# Substitutions in an antibody Fv directed at a helix-turn-helix domain protein

The binder, an antibody Fv, covers a largely helical surface of a helix-turn-helix domain protein, where exposed hydrophobic side chains lie beside polar residues and loops. All structures and binding outcomes here are computed rather than measured.

Target: MAMGVHPLNKDKFYKAMNLYISGQVSQVKAAKIAGCSKPTFLKYANKIYGGEELPDNLWGKKND

Starting design: VH: QVQLVQSGAEVKKPGSSVKVSCKASGGNLKNNAASWVRQAPGQGLEWMGGIFKPLGVENYAQKFQGRVTITADESTSTAYMELSSLRSEDTAVYYCARWRIVTQPLGFWGQGTLVTVSS VL: DIQMTQSPSSLSASVGDRVTITCRASQSTDEPPNWYQQKPGKAPKLLIYAATTLQSGVPSRFSGSGSGTDFTLTISSLQPEDFATYYCQQSPGLRLTFGQGTKVEIK

This is the structural model for those sequences.
């Protein structure tokens, strides 16, 4: 029983990460765009940077 | 343990191009992301640009926009930096560098590649 | 882009001295800077990231501090192997800015 309390929006998260990686926004602003805390943004950004595919349950259902 | 190994020194004439390679080894590097930083003799570090292929991000310092192209080949774990229209002022050591993770930027550095531009 | 200004540009100190190097960002940012050491003929080496966190394997005589626009690298007791040039660096994402460097010479 695990992970149903923090769905993120996939499109917003990848938009935020793209803006951050390209240097257009700070980490704090990217987290705000992603709709999560800065520690949460960095945790998943680090996993994507390392080449991990994030699990689908992180995003909830499609179009969340 | 990741090591970044760069191609050897080059001597170039003004107006030509140089392409420096940077191969990652000794680790599991699934994504190619690279930053390129140069250092002219006796000078400081100067960022040239970087890429992060999984998101299609390319970012170049304004000074080098139009002359620098940074690419990566994930299958060989090798990044490349090509600088065109070389001038004597481009004589420098060229470093590739890579973030270990987003919160540890430039934790891996190559050994540097001396590019000398002379007539 | 943010400008990073280091001071001093160079200094001479004796073994055992406390050395302080400062770095000023041209505007406040929520991304704390990193510090690098570079010895002649070698690639830079990450010492401190996120303003205060020591990279693994870095001696505890190195420390970082500061906030806002003003940041400091301190070497509490200078050793002969600390002869090097030190750089601060700021990055939003892949866009990096380095300070001009501070050369530390042993007297």
């Amino acid at each position: 029983m695990a992970m149903g309390v923090h769905p993120l929006n996939k499109d917003k998260f990848y938009k935020a990460m793209n803006l951050y990686i390209s240097g257009q926004v700070s980490q704090v602003k990217a987290a705000k765009i992603a709709g999560c805390s800065k520690p949460t943004f960095l945790k998943y950004a680090n996993k994507i940077y390392g080449g991990e595919e994030l699990p689908d349950n992180l995003w909830g259902k499609k179009n969340d | 343990q990741v090591q970044l190994v760069q191609s050897g020194a080059e001597v170039k004439k003004p107006g030509s191009s140089v392409k420096v390679s940077c191969k990652a080894s000794g680790g599991n590097l699934k994504n190619n992301a690279a930053s390129w930083v140069r250092q002219a003799p006796g000078q400081g570090l100067e960022w040239m640009g970087g890429i992060f292929k999984p998101l299609g991000v390319e970012n170049y310092a304004q000074k080098f926009q139009g002359r620098v192209t940074i690419t990566a080949d994930e299958s060989t774990s090798t990044a490349y930096m090509e600088l065109s229209s070389l001038r004597s002022e481009d004589t420098a050591v060229y470093y590739c560098a890579r973030w270990r993770i987003v919160t540890q930027p430039l934790g891996f550095w190559g050994q540097g590649t001396l590019v000398t531009v002379s007539s | 882009d943010i400008q990073m200004t280091q001071s001093p540009s160079s200094l001479s100190a004796s073994v055992g001295d406390r050395v302080t190097i400062t770095c000023r960002a041209s505007q406040s940012t929520d991304e704390p800077p990193n510090w690098y050491q570079q010895k002649p003929g070698k690639a830079p080496k990450l010492l401190i990231y996120a303003a205060t966190t020591l990279q693994s394997g870095v001696p505890s005589r190195f420390s970082g501090s500061g906030s806002g626009t003003d940041f400091t690298l301190t070497i509490s007791s200078l050793q002969p192997e600390d002869f090097a040039t030190y750089y601060c660096q700021q990055s939003p994402g892949l866009r990096l800015t380095f300070g001009q460097g501070t050369k530390v010479e042993i007297k």

Numbering is sequential along each chain. Binder residues are marked HC (heavy chain) or LC (light chain), and unmarked residues belong to the target. Each design is built on, and compared with, the incumbent, meaning the best design so far.

## Design 1

The substitutions are V to N at HC position 102, T to S at HC 103 and E to R at LC 31. HC V102 packs against Y20, A45, N46 and Y49, HC T103 against L42, and LC E31 hydrogen-bonds to the Q27 backbone.

After these substitutions, the binder is predicted to lose affinity. The pose shifts, both new HC residues only graze the target, and LC R31 bonds to the Y20 backbone. Lost hydrophobic packing may contribute.

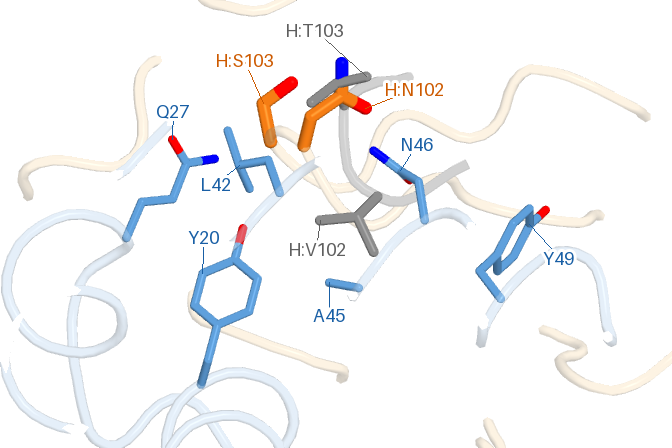
HC V102 to N and HC T103 to S near Y20, L42 and N46, with old side chains gray, new ones orange and target residues blue. Dashes in these pictures mark polar contacts in a single prediction; a bond that most other predictions lack is treated as absent in the text.

## Design 2

This design changes K to R at HC position 30, V to T at HC 102 and E to G at LC 31. HC K30 has no stable contact, whereas HC V102 lies against Y20, A45, N46 and Y49, and LC E31 against Q27.

In predicted binding, this is a step backward. HC R30 brushes G51, HC T102 only brushes N46, and LC G31 loses contact. Threonine resembles valine in shape, so its polarity may be the difficulty.

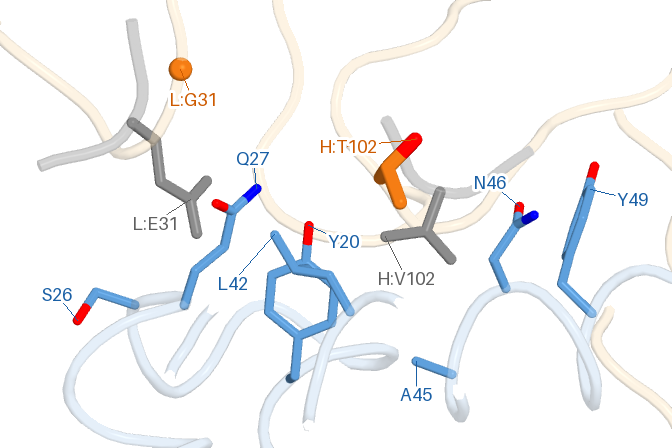
HC V102 to T and LC E31 to G, with Y20, Q27, N46 and Y49.

## Design 3

Three HC residues change: N to Y at position 31, L to M at 55 and I to L at 101. The originals respectively bond to the Y49 backbone, cover Y14 and M17, and touch N46.

The change is computed to be about neutral for binding, and is not kept. HC Y31 trades its hydrogen bond for contact with G51, HC M55 adds N18, and HC L101 still meets N46. Gains and losses may cancel.

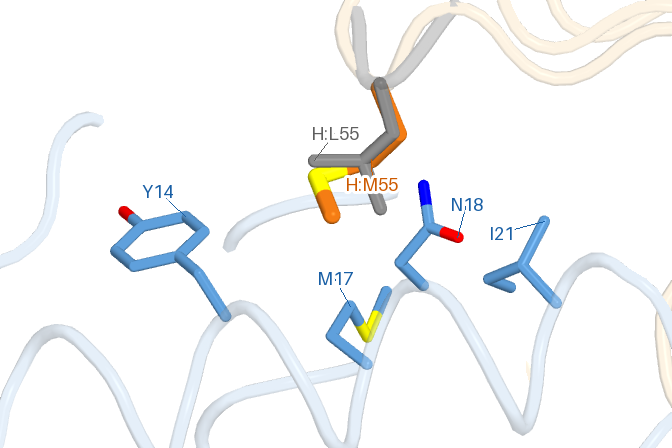
HC L55 to M beside Y14, M17 and N18.

## Design 4

The substitutions are V to I at HC position 57, I to V at HC 101 and E to D at LC 31. HC V57 rests on I21 and S22, HC I101 on N46, and LC E31 on Q27.

This variant is expected to bind more strongly, and becomes the incumbent. HC I57 additionally reaches N18, HC V101 retains N46, and LC D31 adds S26 while keeping the Q27 backbone bond. Small length adjustments plausibly refine the fit, though none is tested alone.

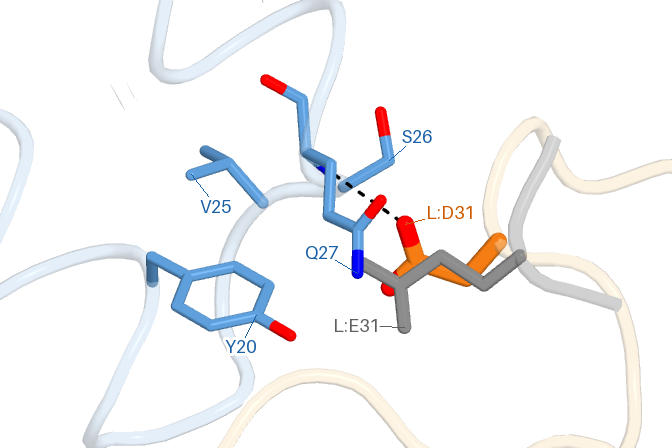
LC E31 to D beside S26 and Q27.

## Design 5

Here F becomes W at HC position 52, P becomes I at HC 54, and R becomes S at LC 95. HC F52 contacts I21, I48 and Y49, HC P54 contacts I48, and LC R95 skims S22 and G23.

With these substitutions, modelled affinity falls. HC W52 exchanges I48 for M17, HC I54 loses contact, and HC L55 leaves Y14 and M17. A larger ring and the loss of proline may disturb this loop.

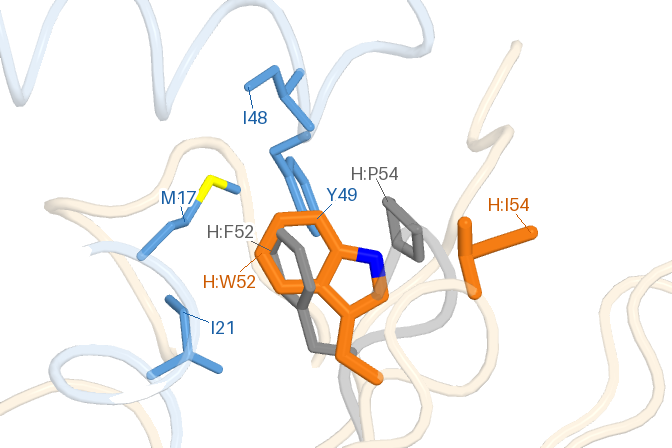
HC F52 to W and HC P54 to I, with M17, I21, I48 and Y49.

## Design 6

The substitutions are K to R at HC position 30, D to G at LC 30 and D to N at LC 31. HC K30 grazes G50, while the LC aspartates bond to S26 and the Q27 backbone, respectively.

For predicted binding, this is a large step backward. LC G30 loses the S26 bond, although LC N31 keeps the bond to Q27. Removing both carboxylates probably weakens this polar attachment.

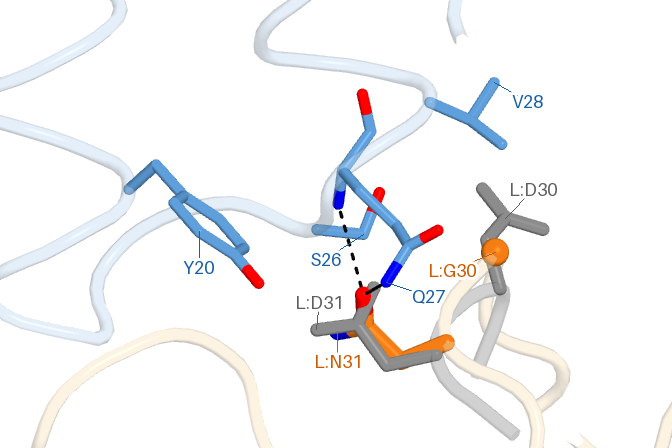
LC D30 to G and LC D31 to N near S26, Q27 and V28.

## Design 7

This design changes N to M at HC position 32, P to V at HC 54 and L to E at LC 94. HC N32 has no stable contact, HC P54 meets I48, and LC L94 packs and backbone-bonds with I21.

The change is predicted to hurt binding. LC E94 keeps I21 and gains a bond to Y49, but HC V54 only skims I48 and HC W99 leaves I21. A charge beside this hydrophobic patch may cost more than the bond returns.

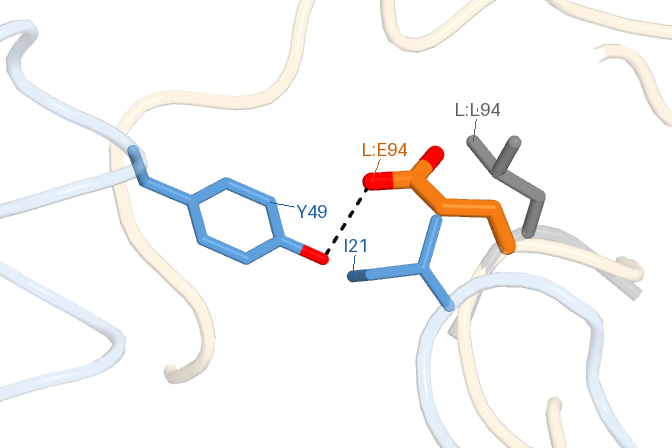
LC L94 to E beside I21 and Y49.

## Design 8

The substitutions are F to H at HC position 52, L to N at LC 94 and R to T at LC 95. HC F52 spans I21, I48 and Y49, LC L94 meets I21, and LC R95 skims S22 and G23.

This variant is expected to bind more weakly. HC H52 and LC N94 both hydrogen-bond to Y49, but HC H52 gives up I21 and I48. Polar bonds appear to be a poor replacement for nonpolar coverage here.

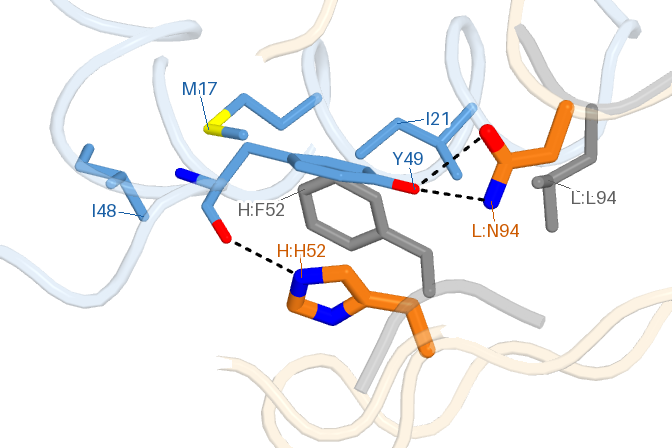
HC F52 to H and LC L94 to N around I21, I48 and Y49.

## Design 9

Here A becomes M at HC position 33, F becomes M at HC 52, and D becomes N at LC 30. Both HC residues touch Y49, HC F52 also covers I21 and I48, and LC D30 bonds to S26.

After these substitutions, predicted affinity drops sharply. HC M33 keeps Y49, but HC M52 loses I48, LC N30 loses S26, and HC W99 loses its Y49 backbone bond. Both the hydrophobic and polar patches seem to suffer.

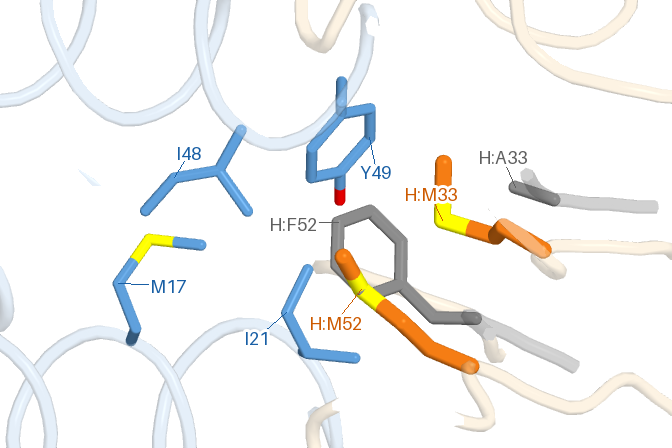
HC A33 to M and HC F52 to M, with I21, I48 and Y49.

## Design 10

The substitutions are R to H at HC position 100, D to I at LC 31 and P to V at LC 92. HC R100 grazes Y49, LC D31 engages S26 and Q27, and LC P92 covers Y20 and G23.

In computed binding, this is a major setback. LC V92 retains only G23, and LC I31 touches Q27 without bonding to it. LC D30 also loses its S26 bond, suggesting that the aspartates work together.

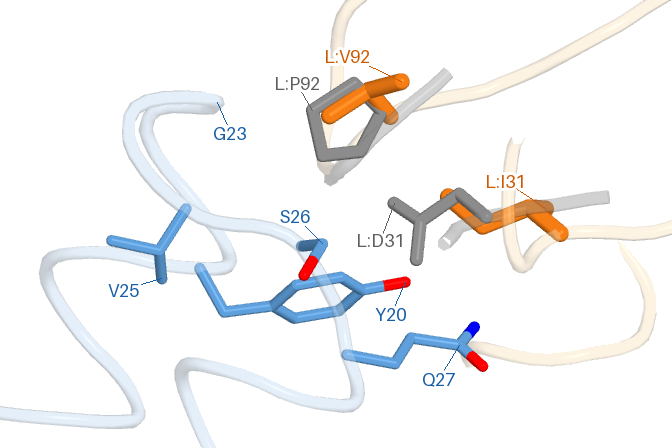
LC D31 to I and LC P92 to V near Y20, G23, S26 and Q27.

## Design 11

This design changes R to E at HC position 100, V to T at HC 102 and D to G at LC 30. The originals respectively graze Y49, pack against Y20, A45 and N46, and bond to S26.

The change hurts modelled binding. HC E100 loses contact, while HC T102 and LC G30 barely reach the target. This again suggests a preference for valine and aspartate at the latter two positions.

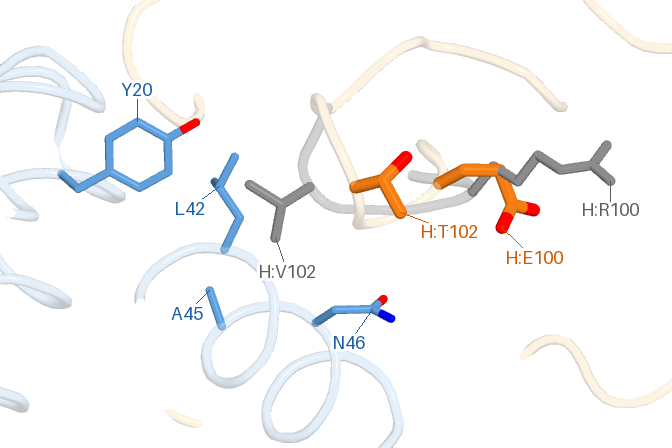
HC R100 to E and HC V102 to T, with Y20, L42, A45 and N46.

## Design 12

Three HC residues change: F to L at position 52, W to M at 99 and V to I at 101. Both aromatics contact I21 and Y49, HC F52 also reaches I48, and HC V101 touches N46.

Weaker binding is expected for this variant. HC L52 loses I48, HC M99 loses I21 and the Y49 backbone bond, and HC I101 keeps N46. Hydrophobicity alone seems insufficient without the rings' shape.

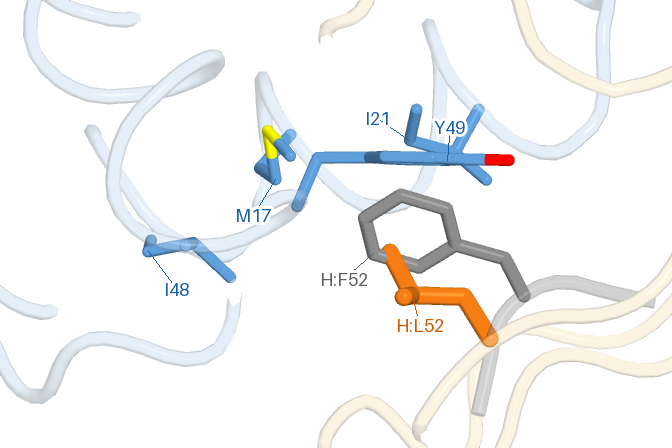
HC F52 to L among M17, I21, I48 and Y49.

## Design 13

The substitutions are P to L at HC position 54, V to T at HC 101 and D to G at LC 30. The originals contact I48, N46, and S26 with V28, respectively.

After these substitutions, the binder shows a predicted loss in affinity. All three new residues make only glancing contact, and HC F52 leaves I48. The cost may be spread across these sites.

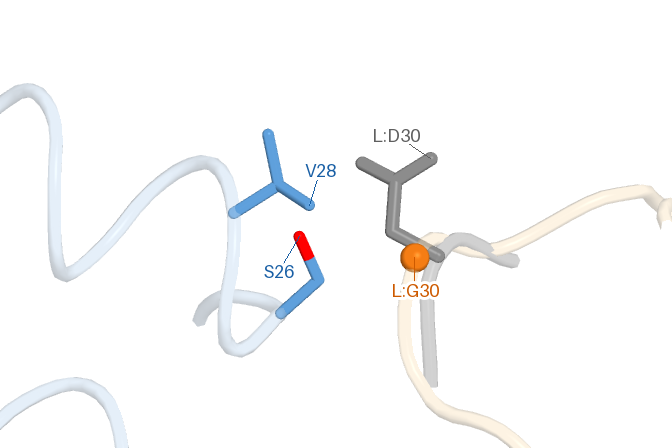
LC D30 to G beside S26 and V28.

## Design 14

Here L becomes M at HC position 29, P becomes L at HC 54, and G becomes Q at LC 93. HC L29 has no stable contact, HC P54 meets I48, and LC G93 skims Y20 and I21.

In predicted binding, this falls behind the incumbent. LC Q93 packs against Y20, I21 and G23, but HC L54 only grazes I48 and HC F52 loses it. The added contacts may not offset uncovering I48.

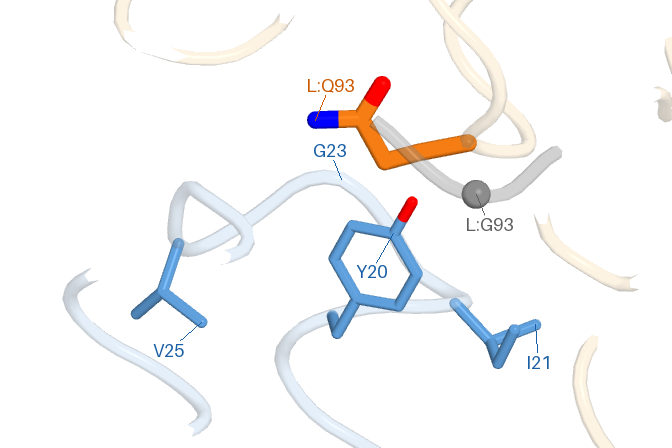
LC G93 to Q near Y20, I21 and G23.

## Design 15

The substitutions are N to P at HC position 32, P to D at HC 105 and P to L at LC 92. Neither HC residue has a stable contact, and LC P92 covers Y20 and G23.

The change is predicted to help binding, and this design becomes the incumbent. HC P32 packs against Y49, LC L92 keeps only G23, and HC D105 remains out of contact. HC V101 gains A45, Y49 and a Y20 backbone bond as HC V102 gives ground. Reshaped loops may be responsible, but no substitution is isolated.

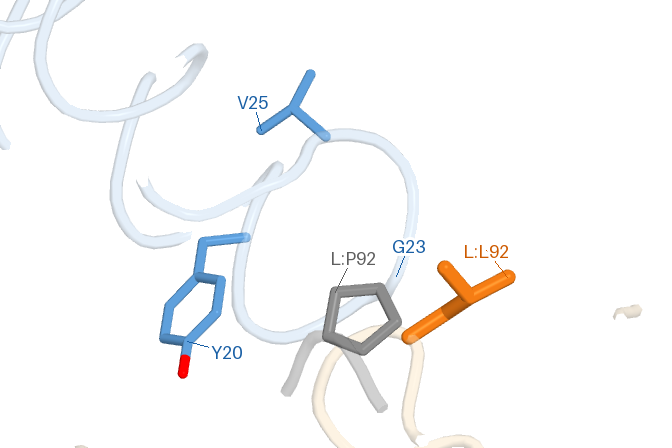
LC P92 to L near Y20, G23 and V25.

## Design 16

Three HC residues change: K to N at position 30, L to M at 55 and I to Y at 57. The originals respectively graze G51, cover Y14 and M17, and cover N18, I21 and S22.

This variant is expected to bind much more weakly. HC M55 adds I21 and I48, but HC Y57 loses N18 and LC L94 loses its backbone bond to I21. Since HC M55 appears in the neutral design 3, the bulky tyrosine is the likelier cause.

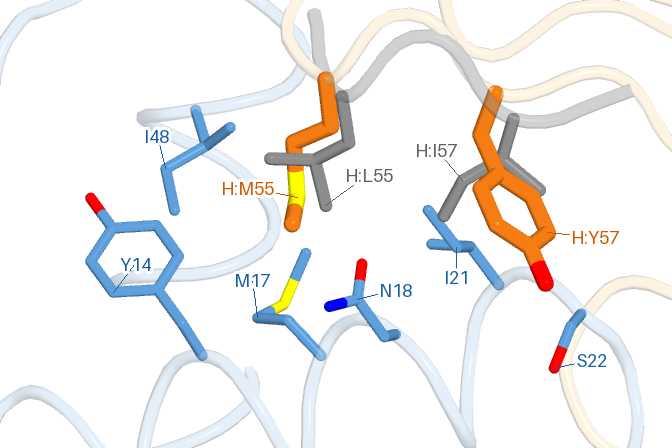
HC L55 to M and HC I57 to Y, with Y14, M17, N18, I21 and S22.

## Design 17

The substitutions are P to L at HC position 54, D to Y at LC 30 and D to E at LC 31. HC P54 meets I48, and the aspartates bond to S26 and the Q27 backbone.

After these substitutions, predicted affinity falls steeply. LC Y30 packs against V25 and S26, LC E31 against Q27, and HC L54 only skims Y14 and I48. Both hydrogen bonds disappear, and packing apparently cannot replace them.

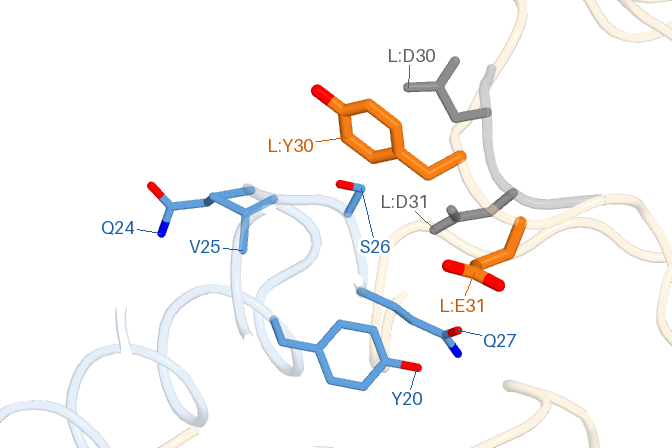
LC D30 to Y and LC D31 to E near V25, S26 and Q27, with the old binder overlaid on the new pose.

## Final design and target preferences

Design 15 is the best overall and carries forward the substitutions of design 4. It is predicted to bind far better than the starting design, with a confidently modelled interface.

Final design: VH: QVQLVQSGAEVKKPGSSVKVSCKASGGNLKNPAASWVRQAPGQGLEWMGGIFKPLGIENYAQKFQGRVTITADESTSTAYMELSSLRSEDTAVYYCARWRVVTQDLGFWGQGTLVTVSS VL: DIQMTQSPSSLSASVGDRVTITCRASQSTDDPPNWYQQKPGKAPKLLIYAATTLQSGVPSRFSGSGSGTDFTLTISSLQPEDFATYYCQQSLGLRLTFGQGTKVEIK

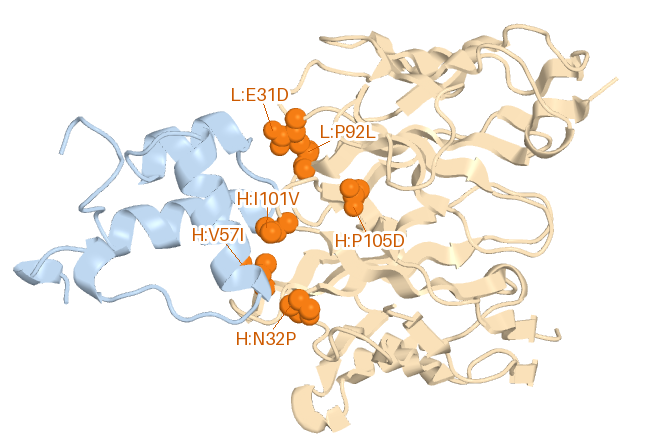
The final complex, with the target pale blue, the binder pale orange and side chains that differ from the start as orange spheres.

The predictions favor close nonpolar coverage of I21, I48 and Y49, supplied by HC F52, P54, W99, P32 and A33 together with LC L94. Aliphatic side chains suit HC 55 over Y14 and M17 and HC 57 over N18 and I21, while valines suit HC 101 and 102 near N46. At S26 and Q27, the predictions favor short, hydrogen-bonding aspartates at LC 30 and 31.

Because substitutions are tested in groups, these preferences remain inferences. The predictions argue against replacing HC F52, HC P54 or LC D30, placing polar residues at HC 102 or LC 94, and introducing a bulky ring at HC 57.